# Editing a minibinder against a Glaciecola phosphate-binding protein

The starting design is a 68-residue minibinder that lays two helices against its target, the phosphate ABC transporter substrate-binding protein of Glaciecola sp. All structures and binding effects here are computed rather than measured, and could be mistaken.

Target sequence: MGVLMHTRQNVLPKLTTAFALFVMFTGQLLLSSSVSAQNQLFIVVNSQSQLDLNKQQIRNVFMGSANNLGLEPVNLSTGDLCRTLFNLKVVGLTESRIQSYWAQMRFSGRMKPPKEVDTELEAIAFVSQNRNAIAYVSSVEALPETVKILFVVD

Starting design: DDEEERLIRVLMRVVTALARLIRQLEAAVKGSGDRKAKRAVNMLKRFVRFIIELYMEYRDEEREREEQ

From the binder's first helix, T16 and I22 rest against target L85 and L81, while R20 hydrogen-bonds to the backbone of target Q38 and R23 pairs with target E120. From the second helix, I52, Y55 and M56 gather around target L88, R49 lies against target G79 and T84, and D60 forms a salt bridge with target R97.

Each step edits the binder and is compared with the reference, the best design up to that point. The starting design is the first reference.

## Step 1: I52->V

Is binding to the target worse or better with I52->V?

Prediction: Neither; it is about the same. Valine is a carbon shorter than isoleucine but still reaches target T84 and L88 from the second helix, which probably explains the tolerance. The reference stays.

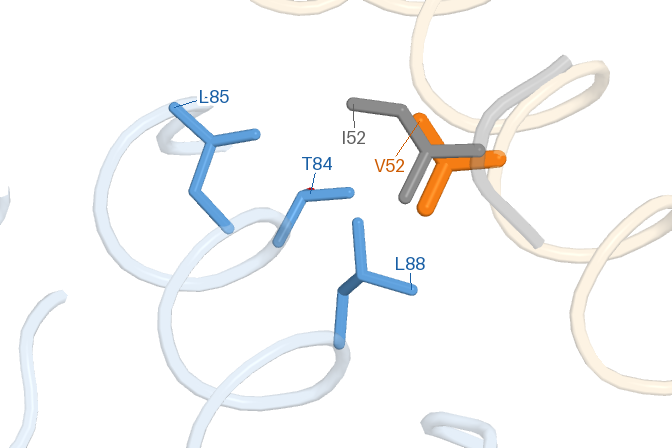
I52->V beside target T84, L85 and L88, with the old side chain gray, the new one orange and target residues blue. Each close-up shows one of several predicted models, with close polar atoms joined by dashes; the discussion ignores those that don't recur across predictions.

## Step 2: A17->H

True or false: A17->H makes the design a weaker binder of the target.

Prediction: False; its binding barely shifts. Alanine, in the first helix, only grazes target L30 and N39. Histidine settles against N39 and hydrogen-bonds to it, but a new bond may do little more than replace one with water. Alanine remains.

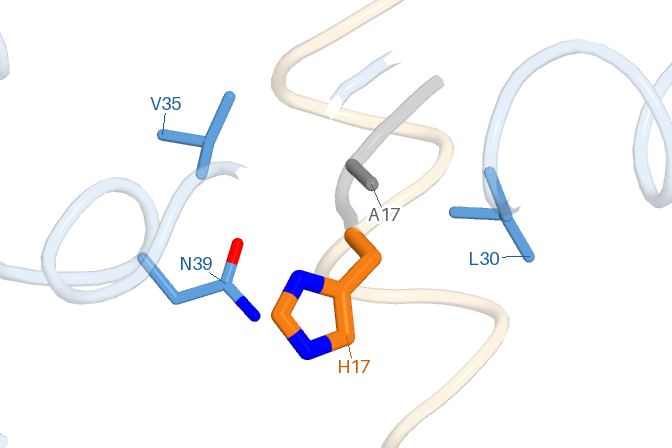
A17->H near target L30, V35 and N39.

## Step 3: A17->V

Is A17->V tolerated without loss of affinity?

Prediction: Yes, with affinity essentially unchanged. Valine brushes target L30, V35 and N39, hardly more engaged than alanine. With histidine also neutral, this position seems permissive. The edit is not kept.

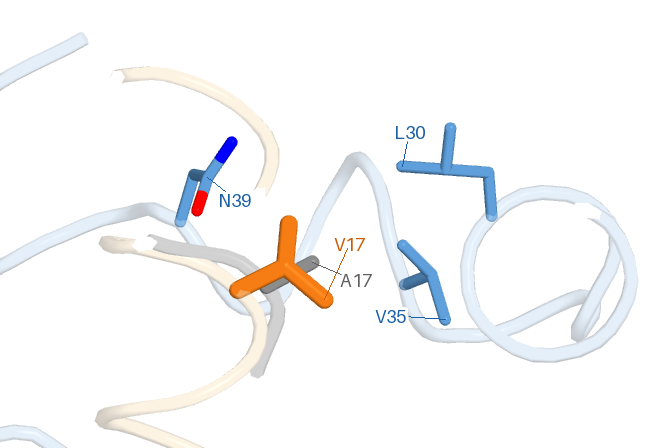
A17->V near target L30, V35 and N39.

## Step 4: R20->F

Is binding to the target worse or better with R20->F?

Prediction: Much better. Arginine, in the first helix, lies against target Q38 and bonds to its backbone. Phenylalanine instead nestles among target N39, Q40, L41, L85 and S138. The binder resettles: its A19 takes over from its T16 against target L85, and its R49 gains a hydrogen bond to target T84.

Burying an aromatic ring against two leucines likely repays far more than the lost backbone bond, though the repositioning may contribute too. This design becomes the reference.

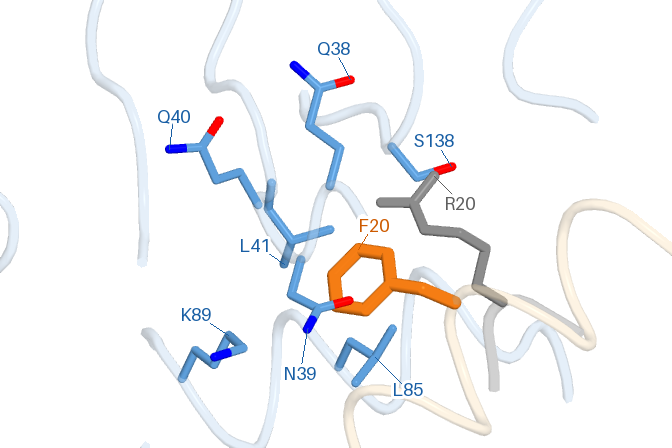
R20->F with target Q38, N39, Q40, L41, L85, K89 and S138.

## Step 5: R49->A/Y58->F

True or false: R49->A/Y58->F makes the design a weaker binder of the target.

Prediction: True, it becomes much weaker. Both edits are in the second helix. Arginine lies along target G79 and T84 and hydrogen-bonds to T84; alanine touches target L81 and T84 but cannot make that bond. Neither residue at binder position 58 has a lasting hold on the target. The binder moves, and its F20 slips away from target Q40, L41 and L85 toward Q38.

Losing an arginine that steadies the orientation is a plausible cause, but the two edits are not tested separately. Both are dropped.

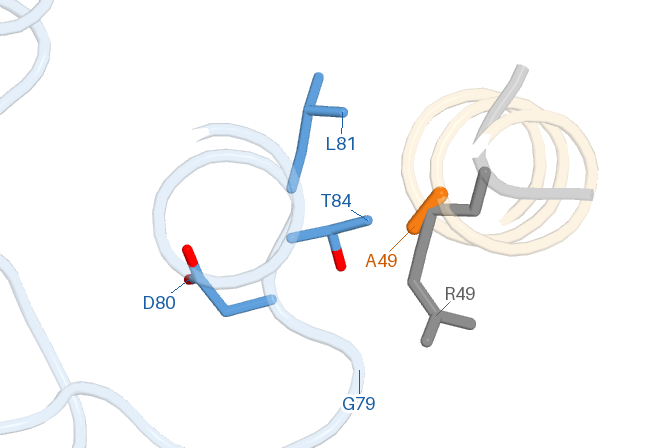
R49->A with target G79, D80, L81 and T84.

## Step 6: L11->I

Is L11->I tolerated without loss of affinity?

Prediction: Yes, affinity holds about level. Leucine, early in the first helix, meets target F19 and F22. Isoleucine, equally nonpolar but branched nearer the backbone, meets only F19, so the F22 contact appears dispensable here. Leucine stays.

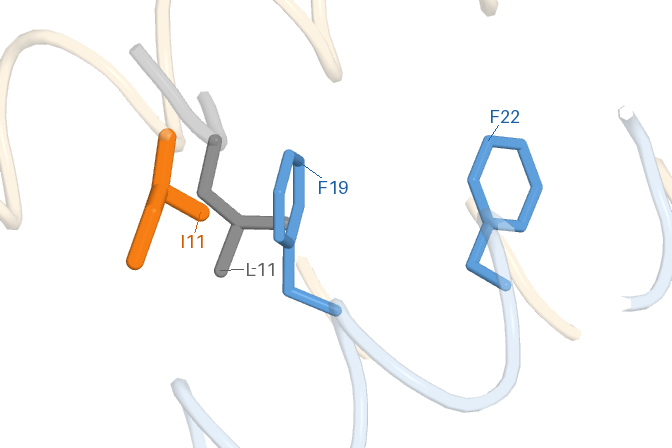
L11->I beside target F19 and F22.

## Step 7: V14->A/M56->Q

Is binding to the target worse or better with V14->A/M56->Q?

Prediction: Worse. In the first helix, valine rests on target F22 and T26, and alanine loses both. In the second, methionine fits against target N87, L88, L93 and T94. Glutamine still touches L88 and T94 and hydrogen-bonds to the backbones of N87 and L93, while binder E53 loses its bond to the backbone of target E95.

Both edits reduce nonpolar contact, which the new bonds apparently fail to offset. Either could be responsible, and neither is kept.

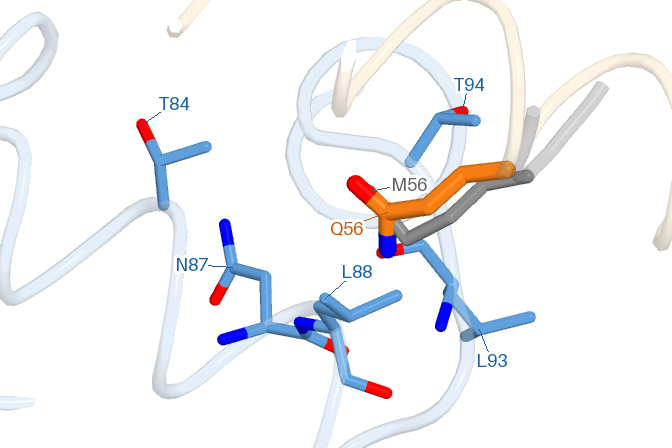
M56->Q with target T84, N87, L88, L93 and T94.

## Step 8: L11->V

True or false: L11->V makes the design a weaker binder of the target.

Prediction: False; binding hardly moves. The shorter valine loses touch with both target F19 and F22. Together with the isoleucine result, this suggests that binder position 11 contributes little, despite leucine's contacts. The reference is unchanged.

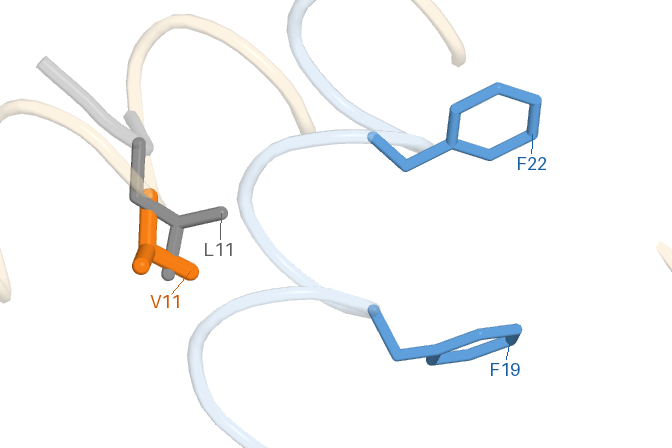
L11->V near target F19 and F22.

## Step 9: E4->Y

Is E4->Y tolerated without loss of affinity?

Prediction: Yes, and affinity stays much the same. Glutamate, near the start of the first helix, makes no regular contact, whereas tyrosine reaches target L12. That contact is probably too peripheral to matter, and the edit is set aside.

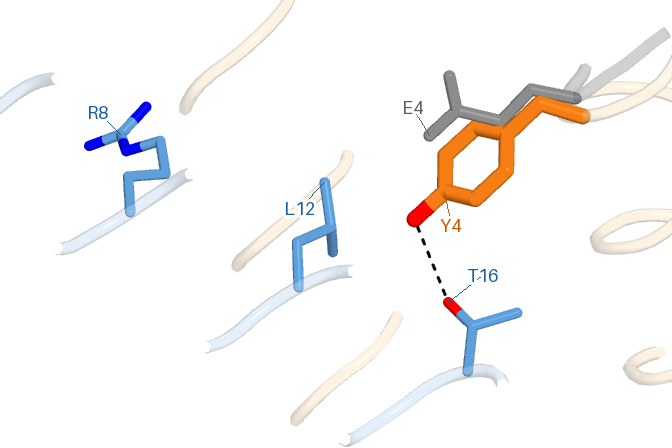
E4->Y near target R8, L12 and T16.

## Step 10: R65->M

Is binding to the target worse or better with R65->M?

Prediction: Neither; there is no clear change. Arginine, at the end of the second helix, sits near the similarly charged target R8. Methionine removes that pairing and just skims R8. Any repulsion may already be well screened by water. Arginine remains.

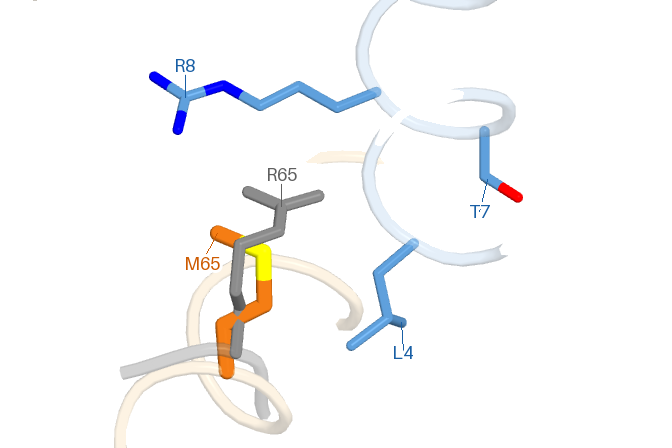
R65->M near target L4, T7 and R8.

## Step 11: R23->M

True or false: R23->M makes the design a weaker binder of the target.

Prediction: False, it becomes a stronger binder. In the reference, this first-helix arginine forms salt bridges with target D80 and E120 and leans on target L81. Methionine gives up the bridges and fits against target L81, C82 and S138.

Charged groups pay a price for leaving water, so a flexible nonpolar chain may suit this leucine and cysteine surface better, even with acids nearby. The new reference carries F20 and M23.

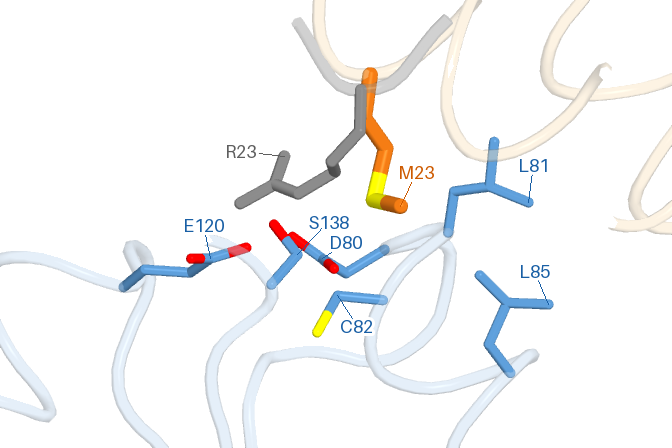
R23->M with target D80, L81, C82, L85, E120 and S138.

## Step 12: E64->Y

Is E64->Y tolerated without loss of affinity?

Prediction: Yes, with affinity about unchanged. Glutamate, late in the second helix, forms a salt bridge with target R97, and tyrosine finds no lasting partner. The bridge seems expendable, perhaps because it is exposed to water. The edit is not carried forward.

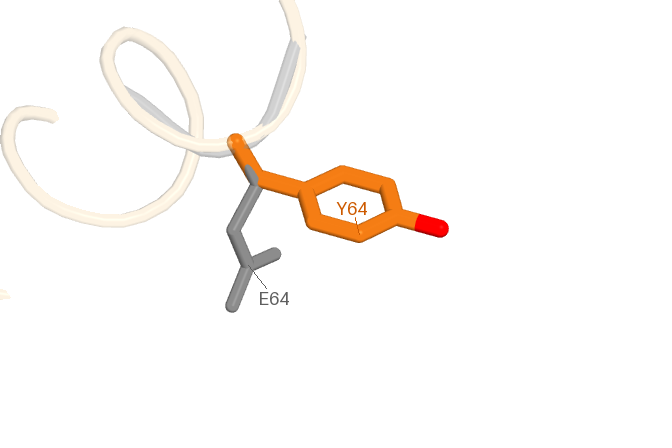
E64->Y, with the old binder overlaid on the new pose and no target residue near enough to draw.

## Step 13: I8->L/D60->N

Is binding to the target worse or better with I8->L/D60->N?

Prediction: Better. Position 8, in the binder's first helix, has no consistent target contact before or after. In the second helix, aspartate forms a salt bridge with target R97. Asparagine hydrogen-bonds to R97 and to the backbones of target G92 and T94, and lies against target L93 and R97. Binder E57 now pairs with R97, while binder M12 and M23 reach target L88 and L85, respectively.

Unlike aspartate, asparagine can donate side-chain hydrogen bonds as well as accept them, which may suit the backbone of this target loop. Still, an indirect effect of I8->L cannot be excluded. Both edits enter the reference.

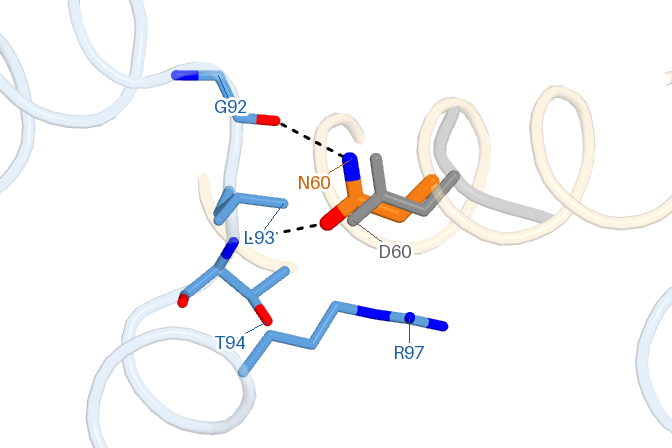
D60->N with target G92, L93, T94 and R97, the old binder overlaid on the new pose.

## Step 14: M23->L

True or false: M23->L makes the design a weaker binder of the target.

Prediction: False; its binding is nearly the same. Leucine keeps methionine's contacts with target L81 and C82 but not with L85 or S138. Binder F20 gains contact with target K89, and binder N60 loses its bond to target R97. Nonpolar cover of L81 and C82 may matter more than exact shape. Methionine stays.

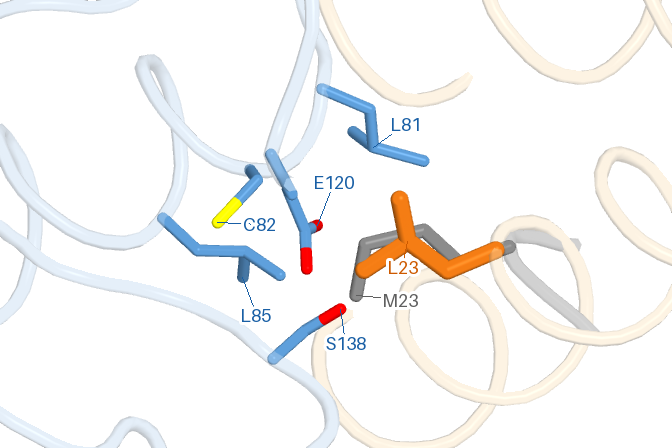
M23->L with target L81, C82, L85, E120 and S138.

## Step 15: E57->I/R63->L

Is E57->I/R63->L tolerated without loss of affinity?

Prediction: No, affinity is lost. Both edits replace charges on the second helix. Isoleucine gives up glutamate's salt bridge with target R97 and only grazes target T94. Leucine loses arginine's faint contact with target G92. Binder N60 also lets go of the target's G92 backbone and L93, and binder M23 leaves target L85.

The polar network around this loop seems to loosen, though the blame cannot be assigned to one edit. The reference stands.

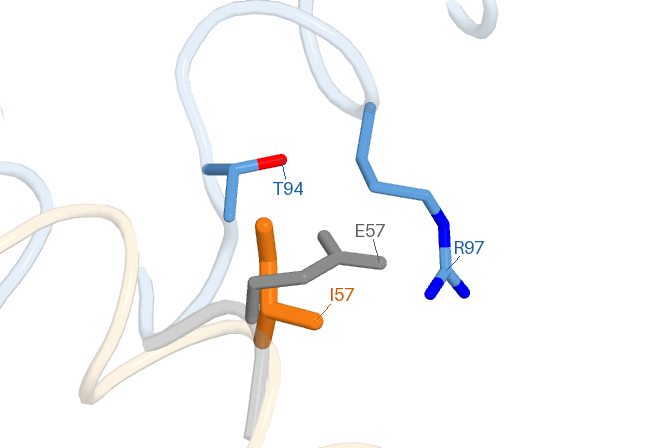
E57->I near target T94 and R97.

## Step 16: L54->Q

Is binding to the target worse or better with L54->Q?

Prediction: Neither; it stays about level. This second-helix position makes no sustained target contact as leucine or glutamine, which may be why polarity matters little. Binder M12 loses touch with target L88 at no evident cost. The edit is not adopted.

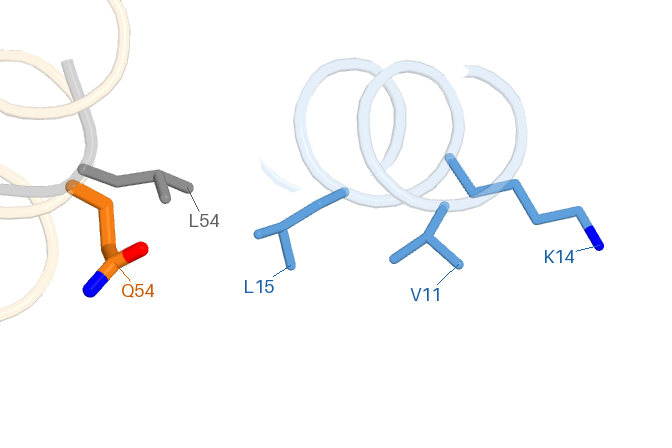
L54->Q with target V11, K14 and L15.

## Step 17: L7->T

True or false: L7->T makes the design a weaker binder of the target.

Prediction: False; binding scarcely changes. Neither leucine nor the smaller, polar threonine engages the target from this spot early in the first helix, so there seems little to lose. The reference is retained.

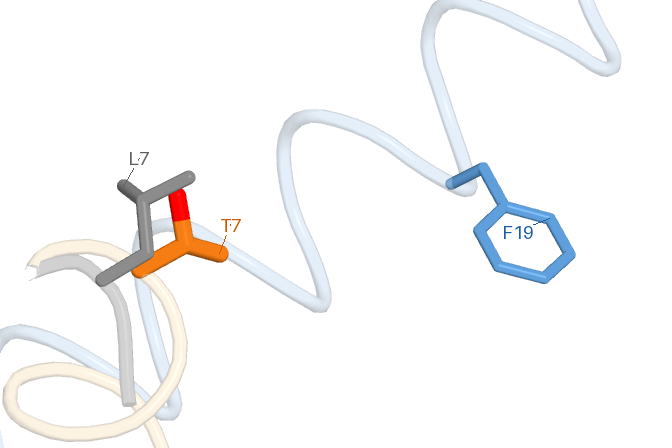
L7->T with target F19.

## The resulting design

The best design overall comes from step 13 and carries I8->L/R20->F/R23->M/D60->N. It is predicted to bind far better than the start, with a confidently modelled interface.

Final design: DDEEERLLRVLMRVVTALAFLIMQLEAAVKGSGDRKAKRAVNMLKRFVRFIIELYMEYRNEEREREEQ

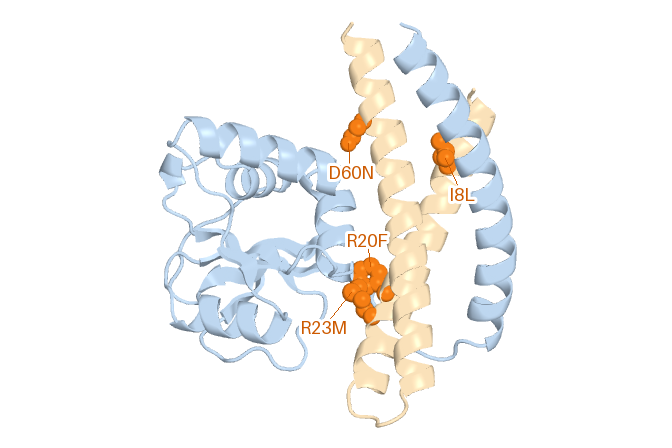
The final complex, with the target pale blue, the binder pale orange and side chains that differ from the start as orange spheres.

## What the target wants

The predictions favor nonpolar cover of the target helix bearing L81, C82, L85 and L88. The clearest gain comes from phenylalanine at binder position 20, lodged against target L41 and L85. Position 23 favors methionine or leucine over arginine. Around target L88, binder position 52 accepts isoleucine or valine, alongside Y55 and M56.

Beside that patch, the predictions favor polar partners: binder R49 bonding to target T84, binder N60 to the G92 to T94 backbone, and binder E57 to target R97. They argue against shrinking binder R49, trimming V14 while making M56 polar, or making E57 and R63 nonpolar together. All of this evidence comes from paired edits, so individual roles remain uncertain.

The substitutions tried at binder positions 4, 7, 11, 17, 54, 64 and 65 make little predicted difference. The models favor filling the central nonpolar surface and preserving the hydrogen bonds beside it over adding contacts at the edges.